The target is a GFA family protein from Mesorhizobium. Its binding site spans several strands and neighboring loops, where arginines and lysines lie among polar and hydrophobic side chains.

Target sequence: MAHDPIDTLGKATRHNMLVKAECSCGNVRYCRSADLMMVYGGGVDPLKLKFDCSRCKPTVKITLIEVHPEHLPKRLMIHKPMKIDGKIHWHTERFRG

The starting design is a helical minibinder of 88 residues: GSNSMYEYYKRSGIEVYDYVTEGDKEGVVRILEELYNDHPENFEPLLGDIVQQFQNYMYDELKLSDEKVEEVEDKFEAIAEEFKAENQ

Structure prediction before any mutation:
């Protein structure tokens, strides 16, 4: 059996992946697939997500990153969406694994 | 190109480091107040962007040890958490 593509947030979450969003301005943000799934649904393709870079140009490159303990930056900031009153609000926290 | 927001995060991250290591709590608070007052709905994600650049500066430019980075970060986090508790 060939390797299945990871083309849904549900699959990305099963593999404990991070979603990396790189703005054309050079800024980079990371999200947990599981956090995104709670807001957008497990059937959504993570590469089709729209990240609003309100202070930058809107061009965003999205990639999936496998989490390996020996390769994790110790000081990585994670952006976490939360749906409050039908609107998405973003918070940040340190990534600890 | 037009990388003004990225350059803002980088400069602010360096300023955070300088204020924290100089013991200038008011300098750190001024950065946080400016961010909060100008971008209240985006405060958390924009602060996260600044903190990421502050960490990158310490590791990549200054090449500080993990212990030293943690020491400086603990001082910053104490100020930032107090600020957030008072404004959120």
């Amino acid at each position: 059996m060939a390797h299945d593509p990871i083309d849904t947030l549900g699959k990305a979450t099963r593999h404990n992946m991070l979603v990396k969003a790189e703005c054309s301005c050079g800024n980079v943000r990371y999200c947990r697939s599981a956090d995104l799934m709670m807001v957008y649904g497990g059937g959504v393709d993570p590469l089709k997500l729209k990240f609003d870079c309100s202070r930058c140009k809107p061009t965003v490159k999205i990639t999936l990153i496998e989490v390996h303990p020996e390769h994790l930056p110790k000081r990585l900031m994670i952006h976490k969406p939360m749906k409050i009153d039908g609107k998405i609000h973003w918070h940040t926290e340190r990534f600890r694994g | 190109g037009s990388n003004s927001m990225y350059e803002y995060y980088k400069r602010s991250g360096i300023e955070v480091y300088d204020y924290v290591t100089e013991g200038d709590k008011e300098g750190v608070v001024r950065i946080l107040e400016e961010l909060y007052n100008d971008h209240p709905e985006n405060f958390e994600p924009l602060l996260g962007d600044i903190v990421q650049q502050f960490q990158n500066y310490m590791y990549d430019e200054l090449k500080l040890s993990d212990e030293k980075v943690e020491e400086v970060e603990d001082k910053f986090e104490a100020i930032a958490e107090e600020f957030k508790a008072e404004n959120q």

Binder helix 3 lies against target R29, R75, M77 and W90. Helix 1 meets the target around C25 and R55, while helix 4 reaches target K74, R75 and R94. Each variant below makes one substitution in the running best binder and is compared with it. All structures and outcomes are computed predictions, and none has been measured in an experiment.

## L46N

Binder L46, in helix 3, rests against target R55. With L46N present, the binder's hold on the target is predicted to tighten greatly. The asparagine hydrogen-bonds to target R29. Elsewhere, binder E44 and Y59 gain hydrogen bonds to target H91 and R75, respectively, while binder E77 loses its salt bridge to target R94. A polar side chain probably suits this spot between arginines better than a hydrocarbon does. L46N is carried forward.

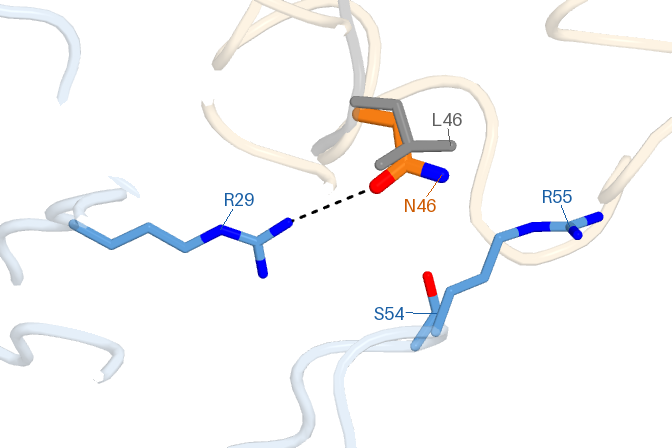
L46N, with the old side chain in gray, the new one in orange and target R29, S54 and R55 in blue. The close-ups each come from a single predicted structure, whose polar contacts are dashed; only those that persist from model to model count as bonds in the text.

## Q52F

Binder Q52, in helix 3, touches target P73 and M77 and hydrogen-bonds to the target backbone at R75 and M77. According to the prediction, the Q52F variant binds far worse than the running best. It has no reliable placement on the target. The likely cause is that a bulky phenyl ring cannot replace the amide's hydrogen bonds.

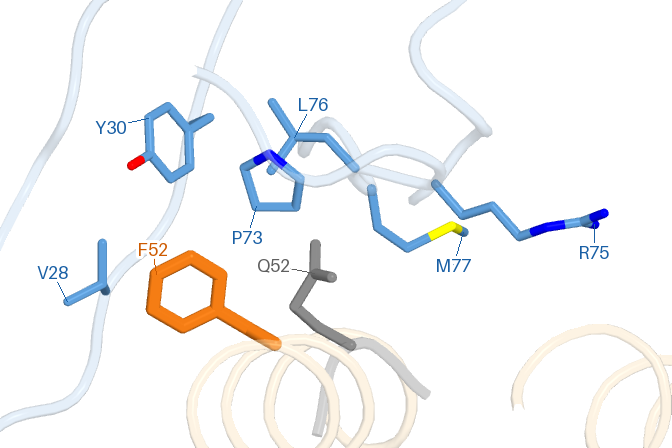
Q52F beside target P73, R75, L76 and M77.

## D49Q

Binder D49, in helix 3, forms a salt bridge with target R29 and hydrogen bonds with target N27 and H79. The thing to know about D49Q is that it sharply weakens the predicted interaction. No convincing bound arrangement emerges. Glutamine is neutral and longer, so it probably loses both the charge pairing and the geometry of this network.

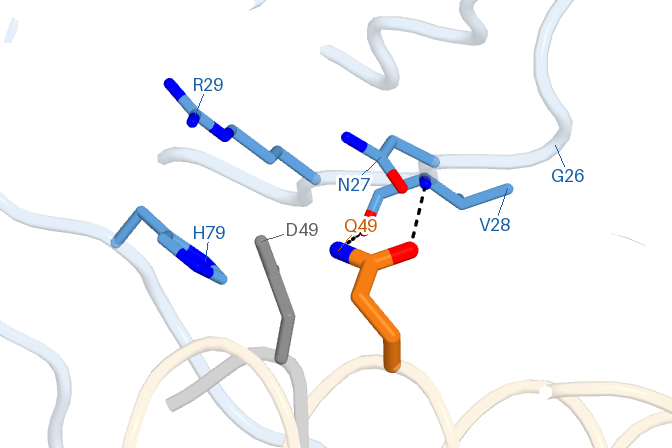
D49Q with target N27, R29 and H79.

## E70R

Binder E70, in helix 4, makes a salt bridge with target R75. The E70R variant is expected to bind less strongly. The new arginine puts a positive charge near that same target residue, which also loses its hydrogen bond to binder Y59. Repulsion plausibly outweighs the salt bridge regained between binder E77 and target R94.

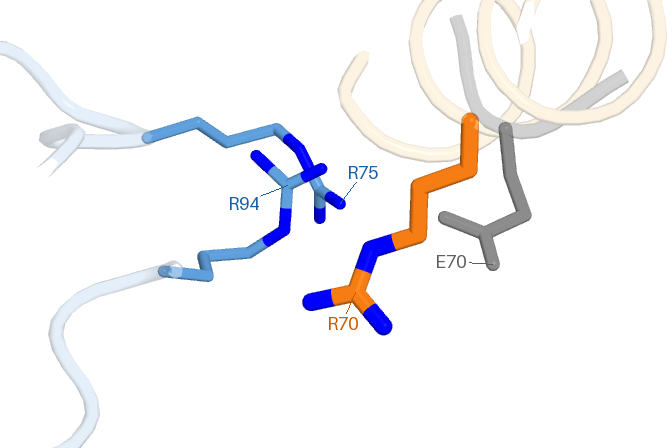
E70R near target R75 and R94.

## M5E

Binder M5, in helix 1, lies against target R55 and C56. With M5E in place, the modelled hold on the target loosens. Glutamate touches target C53 and R55 and hydrogen-bonds to the latter's backbone, while binder Y8, N42 and N46 gain contacts with the same loop. These additions do not explain the decline, though a charged group may be a poor replacement for methionine against the cysteines.

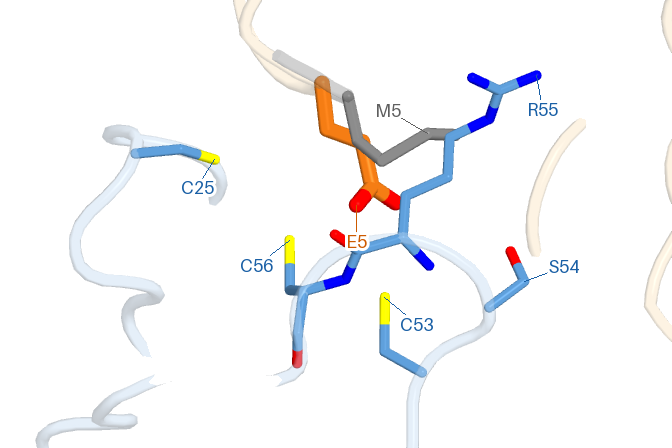
M5E beside target C53, R55 and C56.

## Q55F

Binder Q55, in helix 3, leans on target R75 and M77. The prediction has the Q55F variant binding better than the running best. Phenylalanine keeps both contacts and also reaches target R94, although binder Q52 and E73 give up some packing. The ring probably fits well against methionine and the flat faces and hydrocarbon stems of the arginines. Q55F joins L46N in the running best.

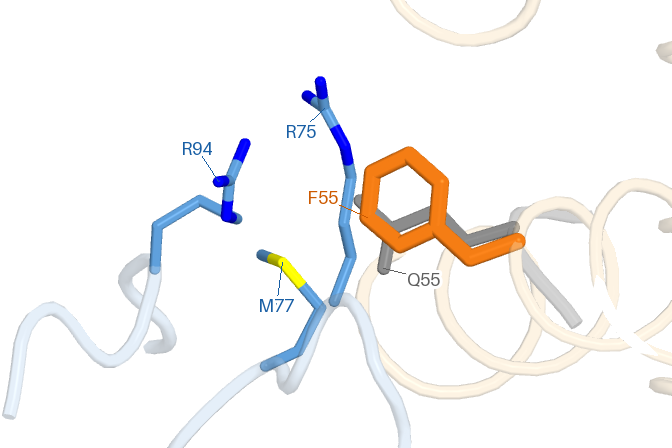
Q55F among target R75, M77 and R94.

## D38E

Binder D38, in helix 2, forms a salt bridge with target R55. D38E leaves the predicted interaction essentially alone. The longer acid finds no lasting partner, while binder M5 gains a contact with target C53. The original salt bridge may contribute little, as is common for ion pairs exposed to water. The running best keeps D38.

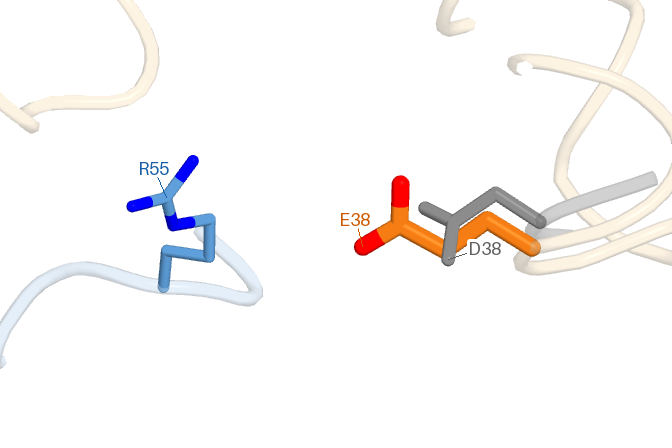
D38E and target R55.

## N42G

Binder N42, in the loop before helix 3, only grazes target S54. The N42G variant is expected to bind about as strongly as the running best. Glycine makes no persistent contact, which suggests that the asparagine side chain adds little. The substitution is not retained.

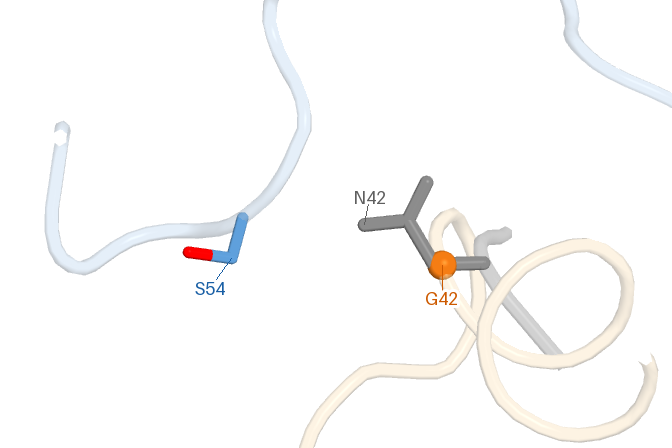
N42G near target S54.

## N42Q

N42Q lengthens the same binder loop residue, with its faint contact to target S54, by one methylene group. With this substitution, the binder's hold is predicted to loosen drastically. The variant cannot be placed on the target with confidence. Since glycine is tolerated, the extra length may be hard to accommodate, but the contacts do not explain so large an effect.

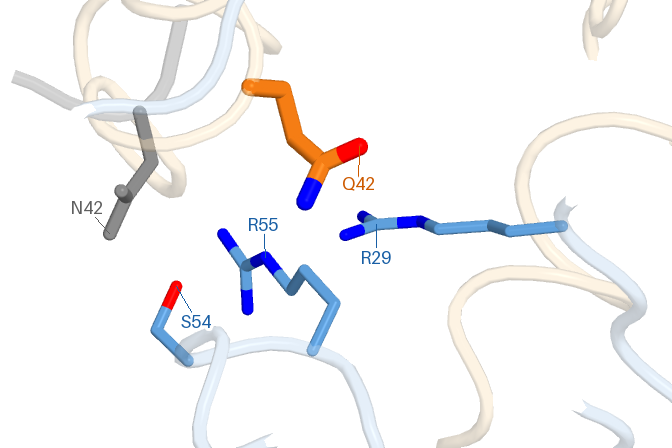
N42Q laid onto the earlier design's pose, with target R29, S54 and R55.

## E41Y

Binder E41, in the same loop, has no stable contact with the target. According to the prediction, the E41Y variant binds much like the running best. Tyrosine finds no partner either, so this position probably lies outside the working interface. The binder keeps E41.

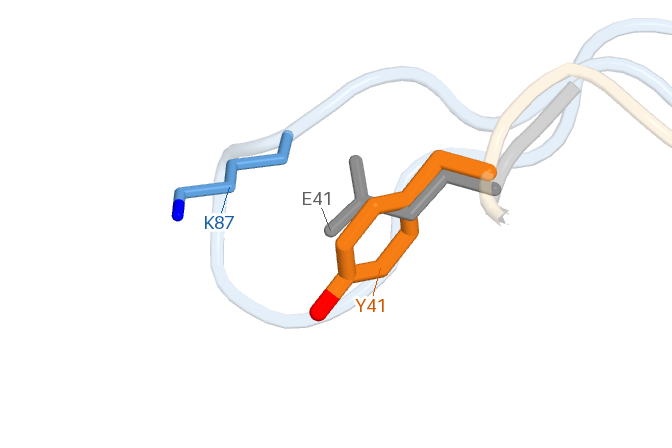
E41Y with target K87.

## E73W

Binder E73, in helix 4, forms salt bridges with target R75 and R94. E73W makes little difference to the computed interaction. Tryptophan lies against target R94, and target R75 gains a hydrogen bond with binder N56 and a salt bridge with binder D60. Binder D38, D49 and Q52 each lose a contact. The gains and losses may roughly cancel, and the substitution is not carried forward.

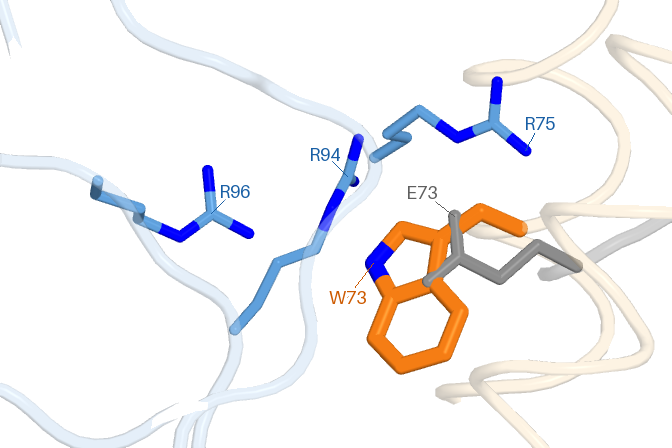
E73W beside target R75, R94 and R96.

## G48H

Binder G48, in helix 3, sits just within reach of target M77 and T92. The G48H variant is expected to bind much less strongly. Histidine touches both residues and hydrogen-bonds to the threonine, but its neighbors suffer. Binder D49 loses its hydrogen bond to target H79, and binder V51 and Q52 lose their packing against target M77 and P73, respectively. The added bulk probably keeps the helix from seating closely.

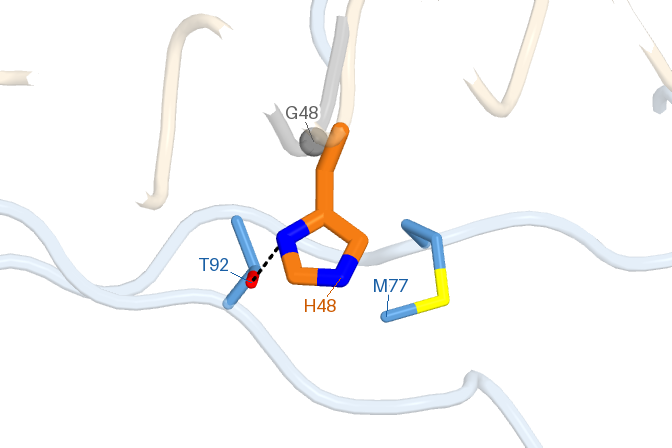
G48H against target M77 and T92.

## N46R

In the running best, binder N46 in helix 3 makes only light contact with target R29. With N46R present, the modelled hold on the target stays about the same. Arginine hydrogen-bonds to target S54 but brings its charge close to target R55, effects that may offset each other. The earlier gain over leucine thus seems to reflect polarity more than one particular bond. The binder retains N46.

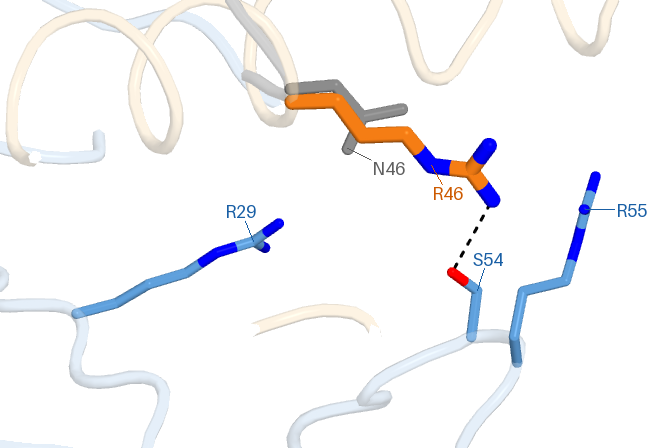
N46R among target R29, S54 and R55.

## P45Y

Binder P45, near the start of helix 3, rests on target W90. The prediction puts binding by the P45Y variant below that of the running best. Tyrosine touches target R29, H79 and W90 and hydrogen-bonds to the arginine, while binder E44 loses its hydrogen bond to target H91. Proline's compact fit against tryptophan, and its suitability for the first turn of a helix, may be worth more than the added contacts.

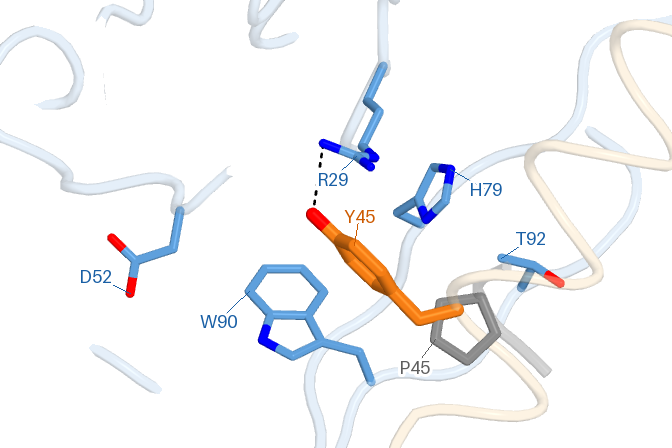
P45Y with target R29, H79 and W90.

## E73A

E73A removes the helix 4 carboxylate that pairs with target R75 and R94. The substitution leaves the predicted interaction about where it was. Alanine only brushes target R75, and binder V69 loses contact with that residue, while binder Q52 regains packing on target M77. With both a small and a large replacement tolerated, the glutamate's salt bridges appear dispensable. The running best is unchanged.

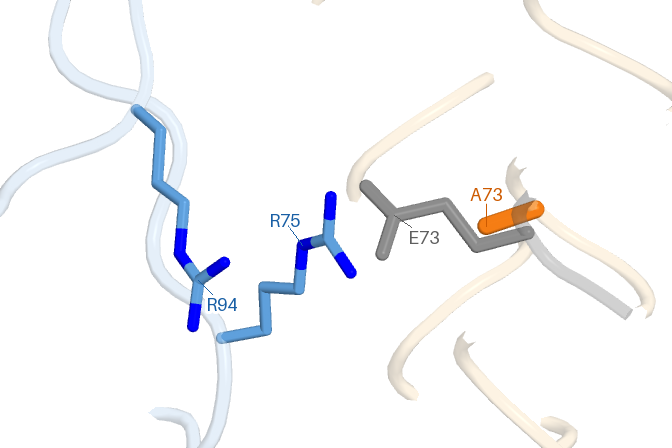
E73A near target R75 and R94.

## G48K

G48K puts a long, charged side chain on helix 3, where glycine scarcely meets target M77 and T92. This variant is expected to bind far less strongly. No dependable bound structure is found. As with histidine, lack of room is the likely problem, and a positive charge may add to it on this basic surface.

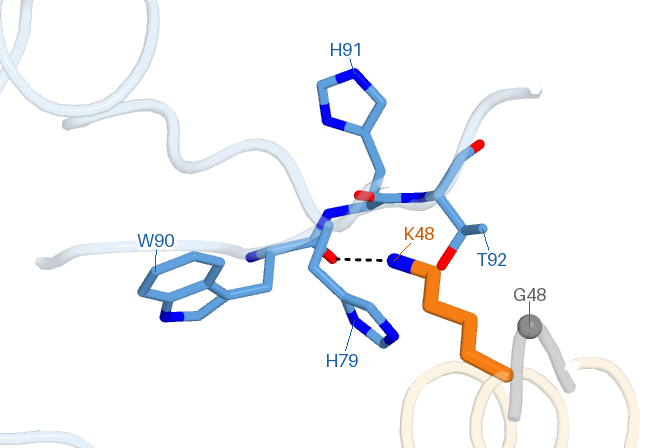
G48K with target H79, W90, H91 and T92.

## Y59D

Binder Y59, in helix 3, lies against target K74 and R75 and hydrogen-bonds to the arginine. With Y59D present, the binder's hold is predicted to tighten. Aspartate still touches both residues and forms a salt bridge with target R75, which also gains one with binder D66 and loses the one with binder E73. A compact acid probably complements this positively charged loop better than a neutral ring does. Y59D is carried forward.

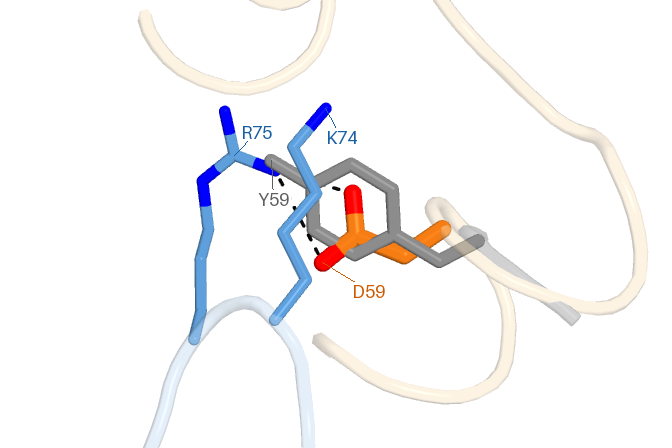
Y59D beside target K74 and R75.

## What the target wants

The best design overall is L46N/Q55F/Y59D, which is predicted to bind far better than the starting design and has a confidently modelled interface.

Final sequence: GSNSMYEYYKRSGIEVYDYVTEGDKEGVVRILEELYNDHPENFEPNLGDIVQQFFNYMDDELKLSDEKVEEVEDKFEAIAEEFKAENQ

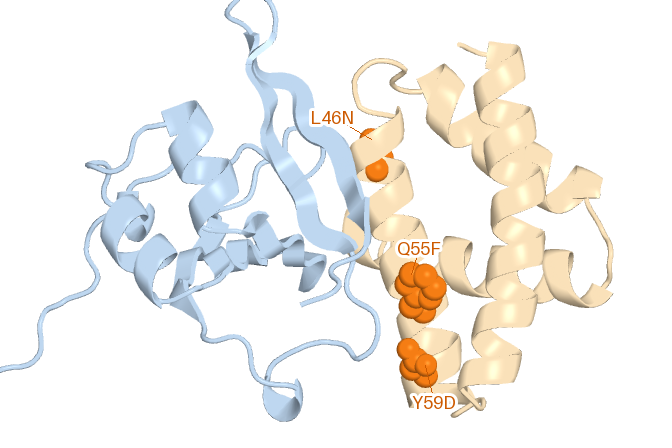
The final complex, with the target in pale blue, the binder in pale orange and the side chains of L46N/Q55F/Y59D as orange spheres.

The predictions favor a binder whose helix 3 sits close to the target and carries the interface. At its center, binder D49 supplies a short acid for target N27, R29 and H79, and binder Q52 supplies an amide for the target backbone at R75 and M77. Glycine is preferred at binder position 48, proline at 45 against target W90, and a polar side chain such as asparagine or arginine at 46. Farther along, the favored choices are phenylalanine at binder position 55, among target R75, M77 and R94, and aspartate at 59, facing target K74 and R75. On the flanks, methionine fares better than glutamate at binder position 5, and glutamate better than arginine at 70.

Binder positions 38, 41 and 73 tolerate the substitutions tried, and position 42 accepts glycine but not glutamine. The predictions also argue against leucine at binder position 46, bulk at 45 or 48, disruption of the polar bonds at 49 and 52, and positive charge next to target R75. They favor added contacts only where these suit the local chemistry and leave helix 3 well seated.